Nanobody substitutions against a Streptomyces DUF2267 protein

The nanobody covers a mostly helical surface near the start of its target, a DUF2267 domain-containing protein from Streptomyces. The patch spans helices and a connecting loop, mixing nonpolar side chains with threonines and charged residues. Every structure and outcome here is computed, and none comes from a binding measurement.

Target sequence: MDVSLDTFLTEVTERAGYDRPQQGARAVRNVLEVLGAHLVGDDRTDLAAVLPEGCGQLLTASEPASEPLTPASFVEAVADRSDEDLAEARREIDAVLPALAAVADDALLRRLLTQLPPGHAGLFGCTDPG

Starting nanobody: QLQLVESGGGLVQPGGSLRLSCEASGSTFSLYNMAWYRQAPGKQRELVAWIRGEGSAKYADSVKGRFTISRDNAKNTVYLQMNSLRPEDTAIYYCAAIPQLGDDDDDHWGKGTPVTVSS

This is the structural model for those sequences.
């Protein structure tokens, strides 16, 4: 079942407790652009294919990063893109990644978590791949 | 280019009602969140209500229960039904079209329609 952009943004907005639609949009852009910079190949393409319209382009919006993404550096990277403090960056991540995990199937999520350094499963609201 | 034209403002007594309309031309209307903002003299512009393309709506606390936002995607129009109006609702009301994944700078604004609530 394809998830509409409205449904996805509603989930993000509700998870974060945002009052304005621009807050949810910014959270999605910031988190997906950071995540996308650290994914390559079929995993990024397959994720883009299950995301709502417009969200897949965010995965390819940034140049590929050369450094590994740790959970801590994820928060820092999002904060840097948004010019926000670390608490707000974490709020964005905690809203977007579980919403993303809800649209991806288990096999795709395991592939994504394998591509990322250890420790990211909690950010997606799921268990580490085995 | 998306263009927005508001109408329906005017002078009304306290307790009265008005229905504002905002007609969009240009881009695909259903891809925008639509919003009403207002700005009273000497105050900052504030969000009144907004509605997603699929129709779910949210309201500022100051207007909950009195105002209703709705949209007709076939007519490219968003409405604000304002009931039980109070003098503090006096403001210029602005229609905004907010791209679902855009920055604040990507918002489109109408020129506004004045509403005066006065005896």
């Amino acid at each position: 079942m394809d998830v509409s952009l409205d449904t996805f943004l509603t989930e993000v907005t509700e998870r974060a407790g945002y009052d304005r639609p621009q807050q949810g949009a910014r959270a999605v852009r910031n988190v997906l652009e950071v995540l996308g910079a650290h994914l390559v190949g079929d995993d990024r393409t397959d994720l883009a294919a299950v995301l709502p319209e417009g969200c897949g382009q965010l995965l390819t919006a940034s140049e590929p990063a050369s450094e590994p993404l740790t959970p801590a550096s994820f928060v820092e990277a999002v904060a840097d893109r948004s010019d926000e403090d670390l608490a707000e960056a974490r709020r964005e991540i905690d809203a977007v990644l579980p919403a993303l995990a809800a649209v991806a199937d288990d096999a795709l999520l395991r592939r994504l978590l394998t591509q990322l350094p250890p420790g990211h499963a909690g950010l997606f609201g799921c268990t580490d791949p085995g | 280019q998306l263009q927005l034209v508001e109408s329906g403002g005017g002078l009304v007594q306290p307790g009265g009602s008005l229905r504002l309309s905002c007609e969009a031309s240009g881009s695909t209307f259903s891809l925008y969140n639509m919003a009403w903002y207002r700005q009273a003299p000497g105050k900052q512009r504030e969000l009144v209500a907004w509605i997603r393309g699929e129709g779910s709506a949210k309201y500022a606390d100051s207007v909950k229960g009195r105002f209703t936002i709705s949209r007709d995607n076939a007519k490219n129009t968003v409405y604000l039904q304002m009931n039980s109006l109070r003098p503090e609702d006096t403001a210029i009301y602005y229609c905004a079209a907010i791209p679902q994944l855009g920055d604040d700078d990507d918002d489109h604004w109408g020129k506004g329609t004045p509403v005066t609530v006065s005896s």

Residues are numbered sequentially along each chain, not by an antibody scheme. Each design is compared with the current lead, initially the starting nanobody.

Binder Gly53, in CDR2, only grazes target Asp6. Where does G53Y land relative to the current lead? Above it, by prediction, and the substitution is carried forward. Tyrosine also just brushes Asp6, so the contacts do not explain the gain.

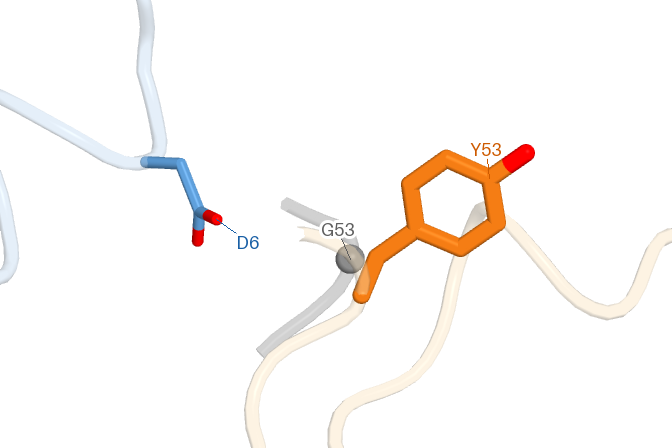
G53Y beside target Asp6, with the old side chain gray, the new one orange and the target's residues blue. In every panel, a dashed line is a polar contact in that particular model; the text counts only contacts that most of the models share.

Binder Arg52, also in CDR2, lies against target Asp6, Leu9 and Thr10, forming a salt bridge with Asp6 and hydrogen bonds to Thr10 and Thr13. Does R52S bring any binding benefit? None; it is a large predicted liability. The nanobody can no longer be placed reliably, probably because serine is too short to span these helix residues.

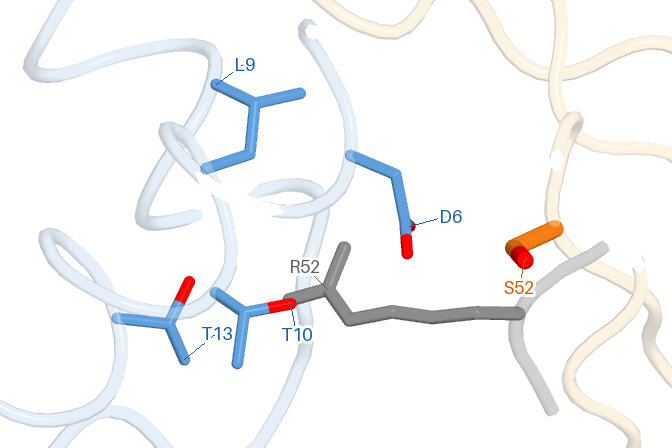
R52S with target Asp6, Leu9, Thr10 and Thr13.

In CDR3, binder Asp104 rests against target Gln22. Is D104N expected to bind worse than the current lead? Yes, far worse. No dependable bound arrangement emerges. Asparagine keeps the size and removes the charge, but the old contact does not explain so large a drop.

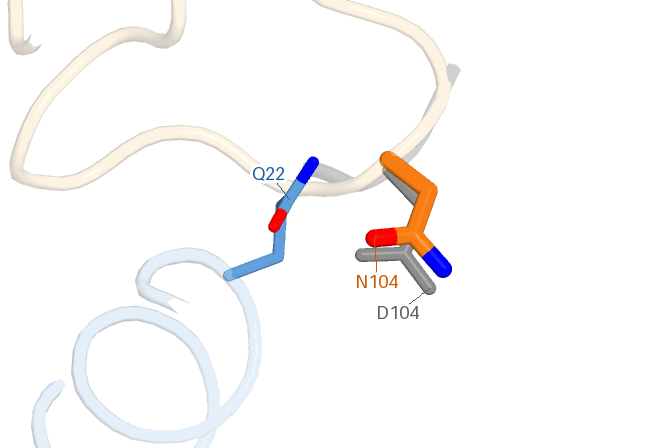
D104N with target Gln22.

Binder Leu31, in CDR1, has no lasting contact with the target. Where does L31S rank? Above the current lead in predicted binding, so it is kept. Serine makes no lasting contact either. Replacing a greasy side chain with a polar one may suit the loop, but the interface offers no explanation.

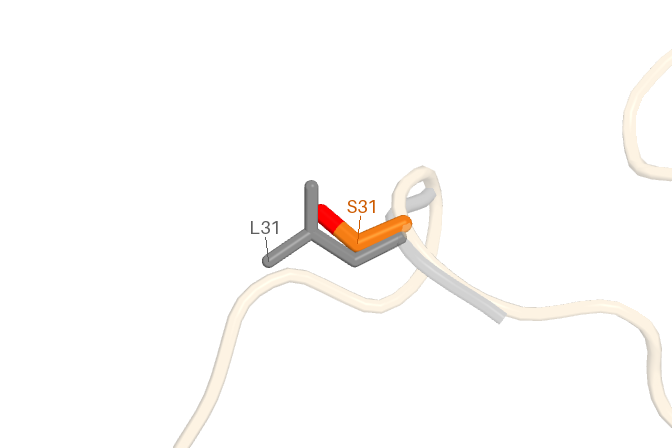
L31S, with no target residue near enough to draw.

Binder Arg52 now leans on target Leu9 and hydrogen-bonds to Thr10 and Thr13. Is anything gained from R52G? No, predicted binding suffers badly. The position of the nanobody becomes uncertain, plausibly because glycine has no side chain to make those contacts.

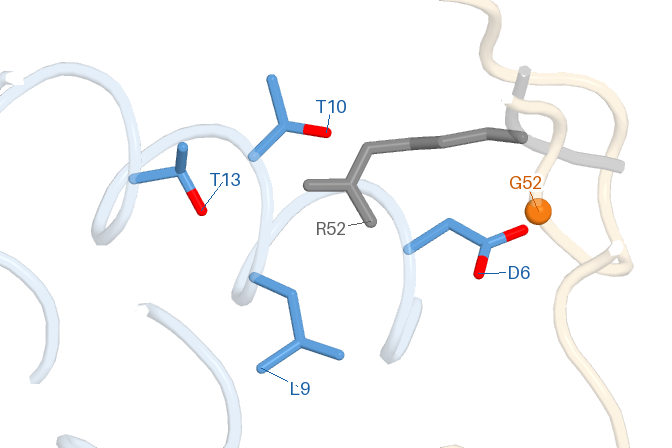
R52G with target Asp6, Leu9, Thr10 and Thr13.

Binder Trp50, in CDR2, sits against target Pro21 and hydrogen-bonds to the backbone of Asp19. Does W50I weaken predicted binding? Yes, severely. No trustworthy complex results. Isoleucine is nonpolar too, but lacks the flat ring and hydrogen-bond donor that seem to fit the proline and the loop beside it.

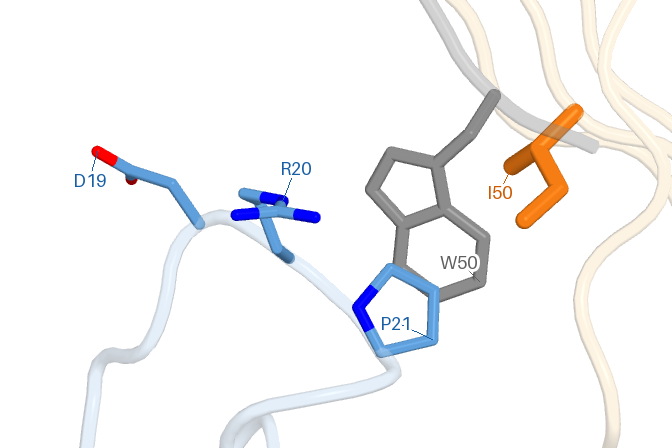
W50I with target Asp19, Arg20 and Pro21.

Binder Gln100, in CDR3, touches target Leu5 and hydrogen-bonds to Asp6. Where does Q100L stand against the current lead? Below it, as modelled. Leucine meets target Leu5 and Leu9, but the hydrogen bond is gone and binder Arg52 loses its contact with Leu9. A polar tip appears to suit this spot better than a purely nonpolar one.

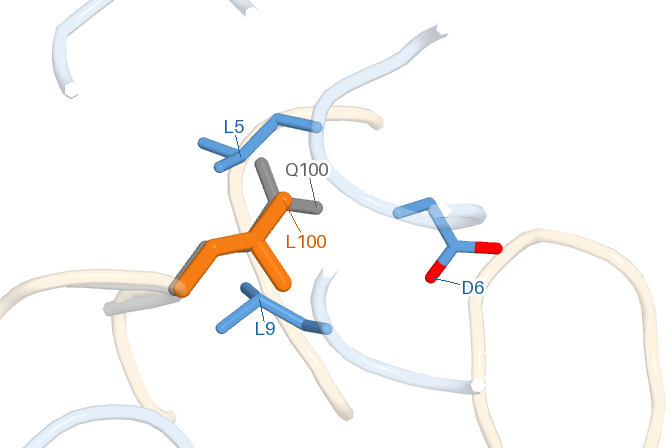
Q100L with target Leu5, Asp6 and Leu9.

Is there any benefit from Q100E, which replaces the same glutamine at target Leu5 and Asp6? Neither benefit nor harm is predicted, and Gln100 stays. Glutamate keeps the Leu5 contact but puts a negative charge near Asp6 in place of the hydrogen bond. This suggests that a glutamine-like shape and polarity matter more than that particular bond.

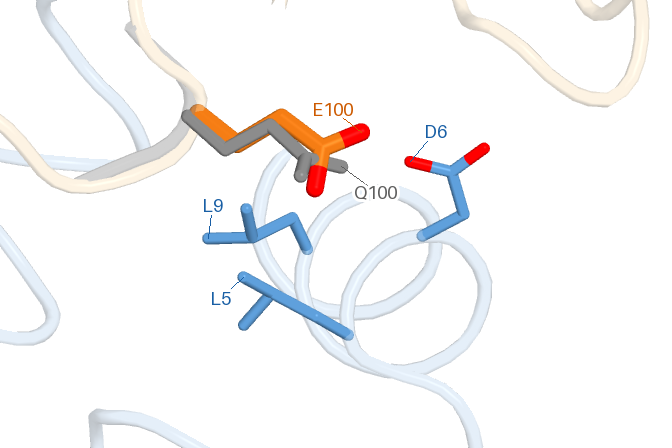
Q100E with target Leu5, Asp6 and Leu9.

Binder Ser56, in CDR2, makes no consistent contact with the target. Is S56H worse at binding than the current lead? No, it is predicted to be better, and it is carried forward. Histidine settles against target Thr10, and binder Glu54 gains a hydrogen bond to target Ser4. The larger ring probably closes a gap that serine cannot.

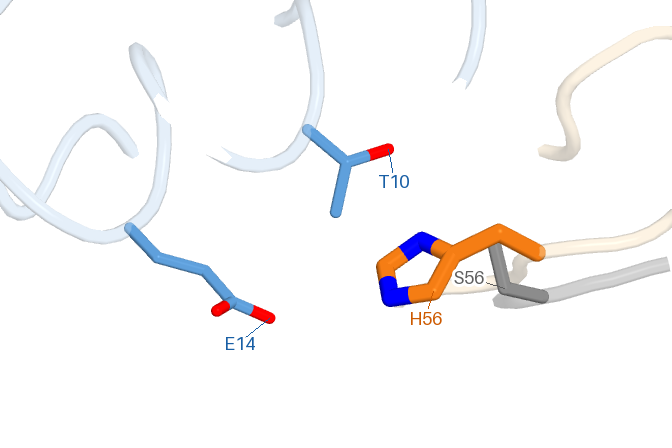
S56H with target Thr10 and Glu14.

Binder Tyr53 makes only glancing contact with target Asp6. Where does Y53S land? On par with the current lead in the prediction, so tyrosine remains. With serine, the binder's backbone hydrogen-bonds to Asp6, and the aromatic ring appears dispensable in this setting.

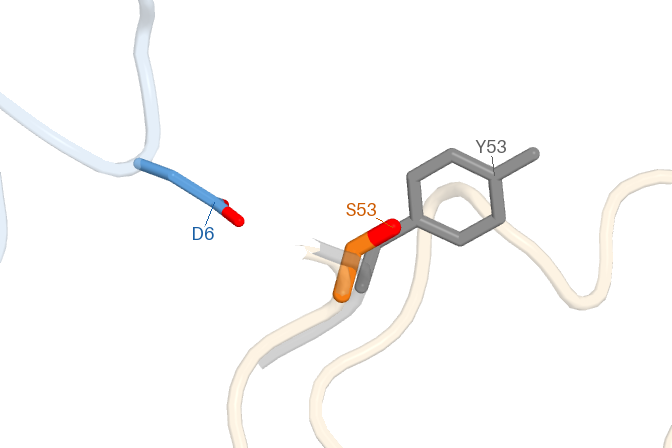
Y53S with target Asp6.

Binder Arg52 now lies along target Asp6 and Leu9, hydrogen-bonding to the Leu9 backbone and to Thr10 and Thr13. Does R52K offer any advantage? None; the predicted penalty is large. The bound arrangement is left unresolved. Lysine keeps the positive charge, so the likely requirement is arginine's broad guanidinium group, which donates hydrogen bonds in several directions.

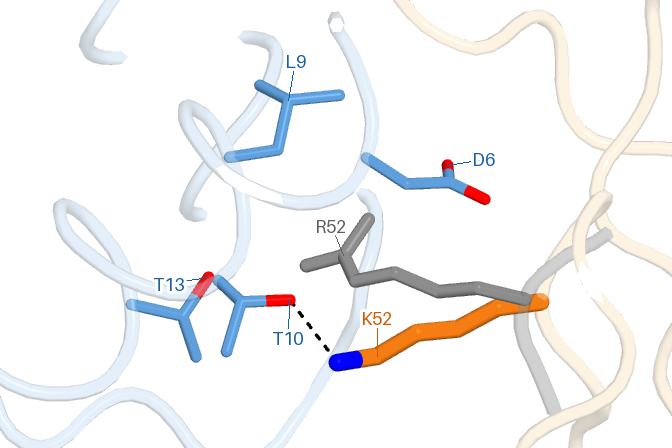
R52K with target Asp6, Leu9, Thr10 and Thr13.

In the current lead, binder Asp104 forms a salt bridge with target Arg26. Is D104T expected to bind worse? No, they are comparable, and aspartate stays. Threonine only skims target Gln22. Binder Tyr37 loses its hydrogen bond to that residue, while the binder's Tyr53 backbone gains one to target Asp6. A negative charge at 104 thus seems optional, leaving the asparagine result unexplained.

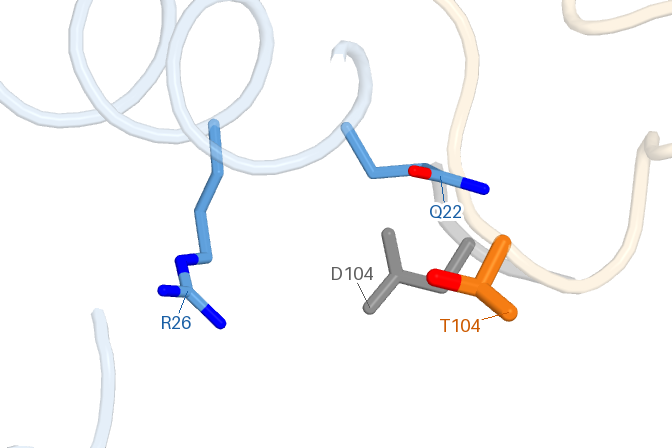
D104T with target Gln22 and Arg26.

Binder Gln100 still touches target Leu5 and hydrogen-bonds to Asp6. Where does Q100G rank? Far below the current lead in predicted binding. No reliable placement is found. Glycine removes the side chain through which glutamine, glutamate and leucine all reach Leu5, and it may also loosen CDR3.

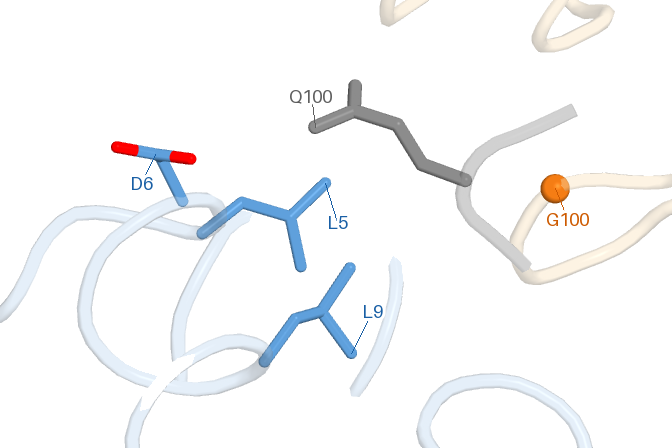
Q100G with target Leu5, Asp6 and Leu9.

Binder Ile98, in CDR3, presses against target Pro21 and Gln22. Does I98M help binding? It is predicted neither to help nor to harm, and is not kept. Methionine retains only Pro21, while binder Asn33 and Tyr37 lose contact with Pro21 and Gln22, respectively. New contacts may compensate: binder Tyr53 with target Asp6, binder Leu101 with target Leu9, and binder Asp104 with target Arg20.

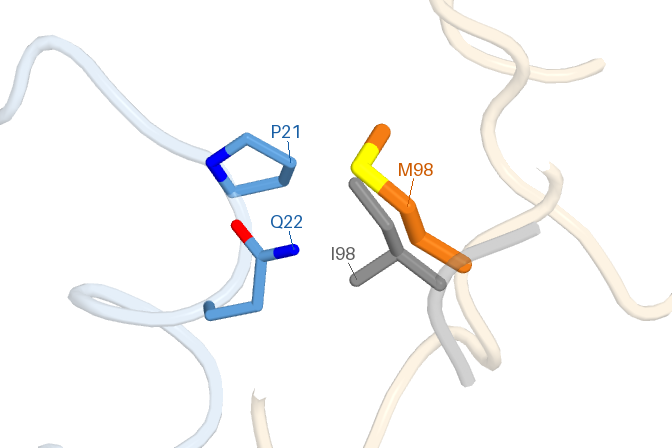
I98M with target Pro21 and Gln22.

Binder Glu54, in CDR2, hydrogen-bonds to target Ser4. It also lies against target Asp6 despite their like charges, bonding to it through its own backbone. Is E54D worse than the current lead? Yes, far worse by prediction. The complex cannot be modelled with any certainty. The shorter aspartate may miss Ser4 while still holding its charge near Asp6.

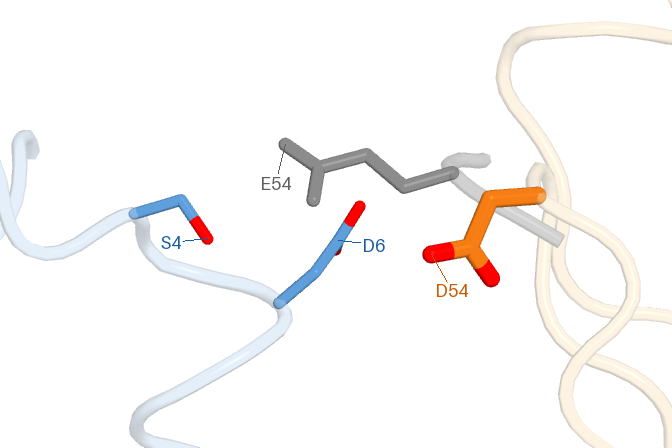
E54D with target Ser4 and Asp6.

The backbone of binder Gly102, in CDR3, hydrogen-bonds to target Arg29. Where does G102Q stand? Level with the current lead, as computed, so glycine stays. Glutamine lightly brushes target Ala25 and Arg29. The backbone bond disappears, as do the salt bridge from binder Asp103 to Arg29 and the bond from binder Tyr37 to target Gln22. A new bond from the binder's Tyr53 backbone to target Asp6 may partly offset this.

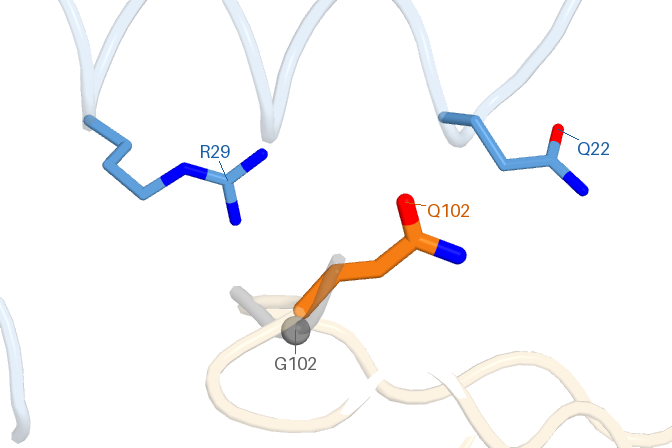
G102Q with target Gln22 and Arg29.

Binder Tyr53 grazes target Asp6, and binder Asp104 pairs with target Arg26. Is there any benefit from Y53G and D104E together? Yes, a predicted benefit, and both are kept. The restored Gly53 hydrogen-bonds to Asp6 through its backbone, while Glu104 forms a salt bridge with target Arg20 and rests on Gln22. Binder Gln100 gains contact with target Leu9, and binder Asp103 loses its salt bridge to target Arg29. Glutamate's longer reach may help, but neither substitution can be credited alone.

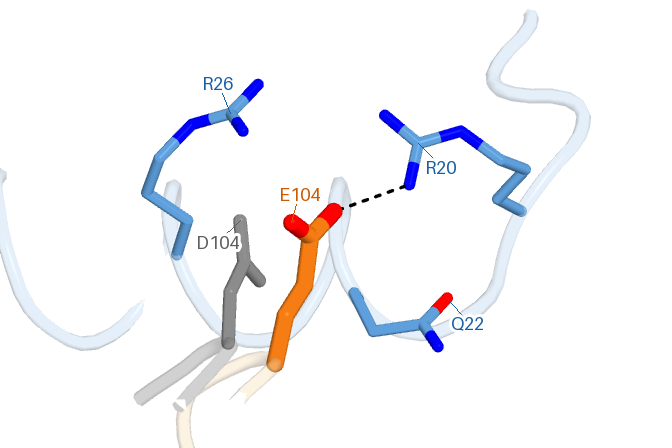
D104E with target Arg20, Gln22 and Arg26.

Binder Gly102 still holds target Arg29 by a backbone hydrogen bond. Is G102R expected to bind worse than the current lead? Yes, worse. The new arginine scarcely meets Arg29. Binder Gln100 and Glu104 lose contact with target Leu9 and Gln22, respectively, although binder Leu101 and Asp103 settle against target Ala25 and Arg29. Since neutral glutamine is tolerated here, a positive charge beside Arg29 is a plausible cause.

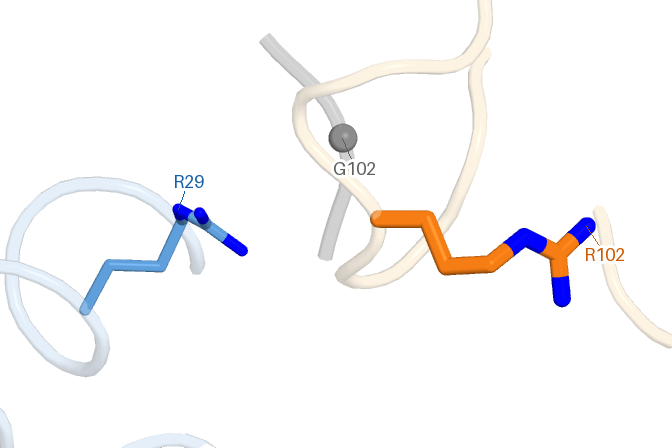
G102R with target Arg29.

The best design overall is the one produced by Y53G with D104E. It differs from the start by L31S, S56H and D104E, with position 53 back at glycine. It ranks far above the start in predicted binding, and its interface is modelled with confidence.

Final nanobody: QLQLVESGGGLVQPGGSLRLSCEASGSTFSSYNMAWYRQAPGKQRELVAWIRGEGHAKYADSVKGRFTISRDNAKNTVYLQMNSLRPEDTAIYYCAAIPQLGDEDDDHWGKGTPVTVSS

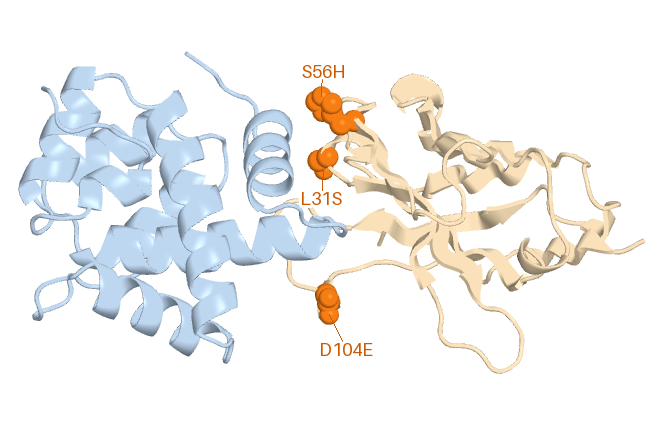
The whole final complex, with the target pale blue, the binder pale orange and the side chains that differ from the start as orange spheres.

Against this target, the predictions favor an interface carried by CDR2 and CDR3. In CDR2, they favor arginine at 52 to span the target helix from Asp6 to Thr13, tryptophan at 50 to cover target Pro21 and bond to the Asp19 backbone, and glutamate at 54 to reach target Ser4. Histidine at 56 adds a hydrogen bond to target Thr10 in the final complex. Serine is preferred to leucine at binder position 31, away from the contact surface.

In CDR3, they favor a long polar side chain at 100 against target Leu5. Glutamate at 104, tested only alongside Gly53, pairs with target Arg20. Binder Leu101 fits against target Leu5, Val28 and Gly54, though no design tests its importance. Binder positions 53 and 98 allow some variation.

The substitutions to avoid in the binder are those that replace Arg52, remove the ring at 50, shorten Glu54, or put glycine or leucine at 100, arginine at 102 or asparagine at 104. Even conservative changes such as R52K and E54D carry large predicted costs, which suggests that this surface asks for the right reach and hydrogen-bond geometry, and that keeping the charge is not enough.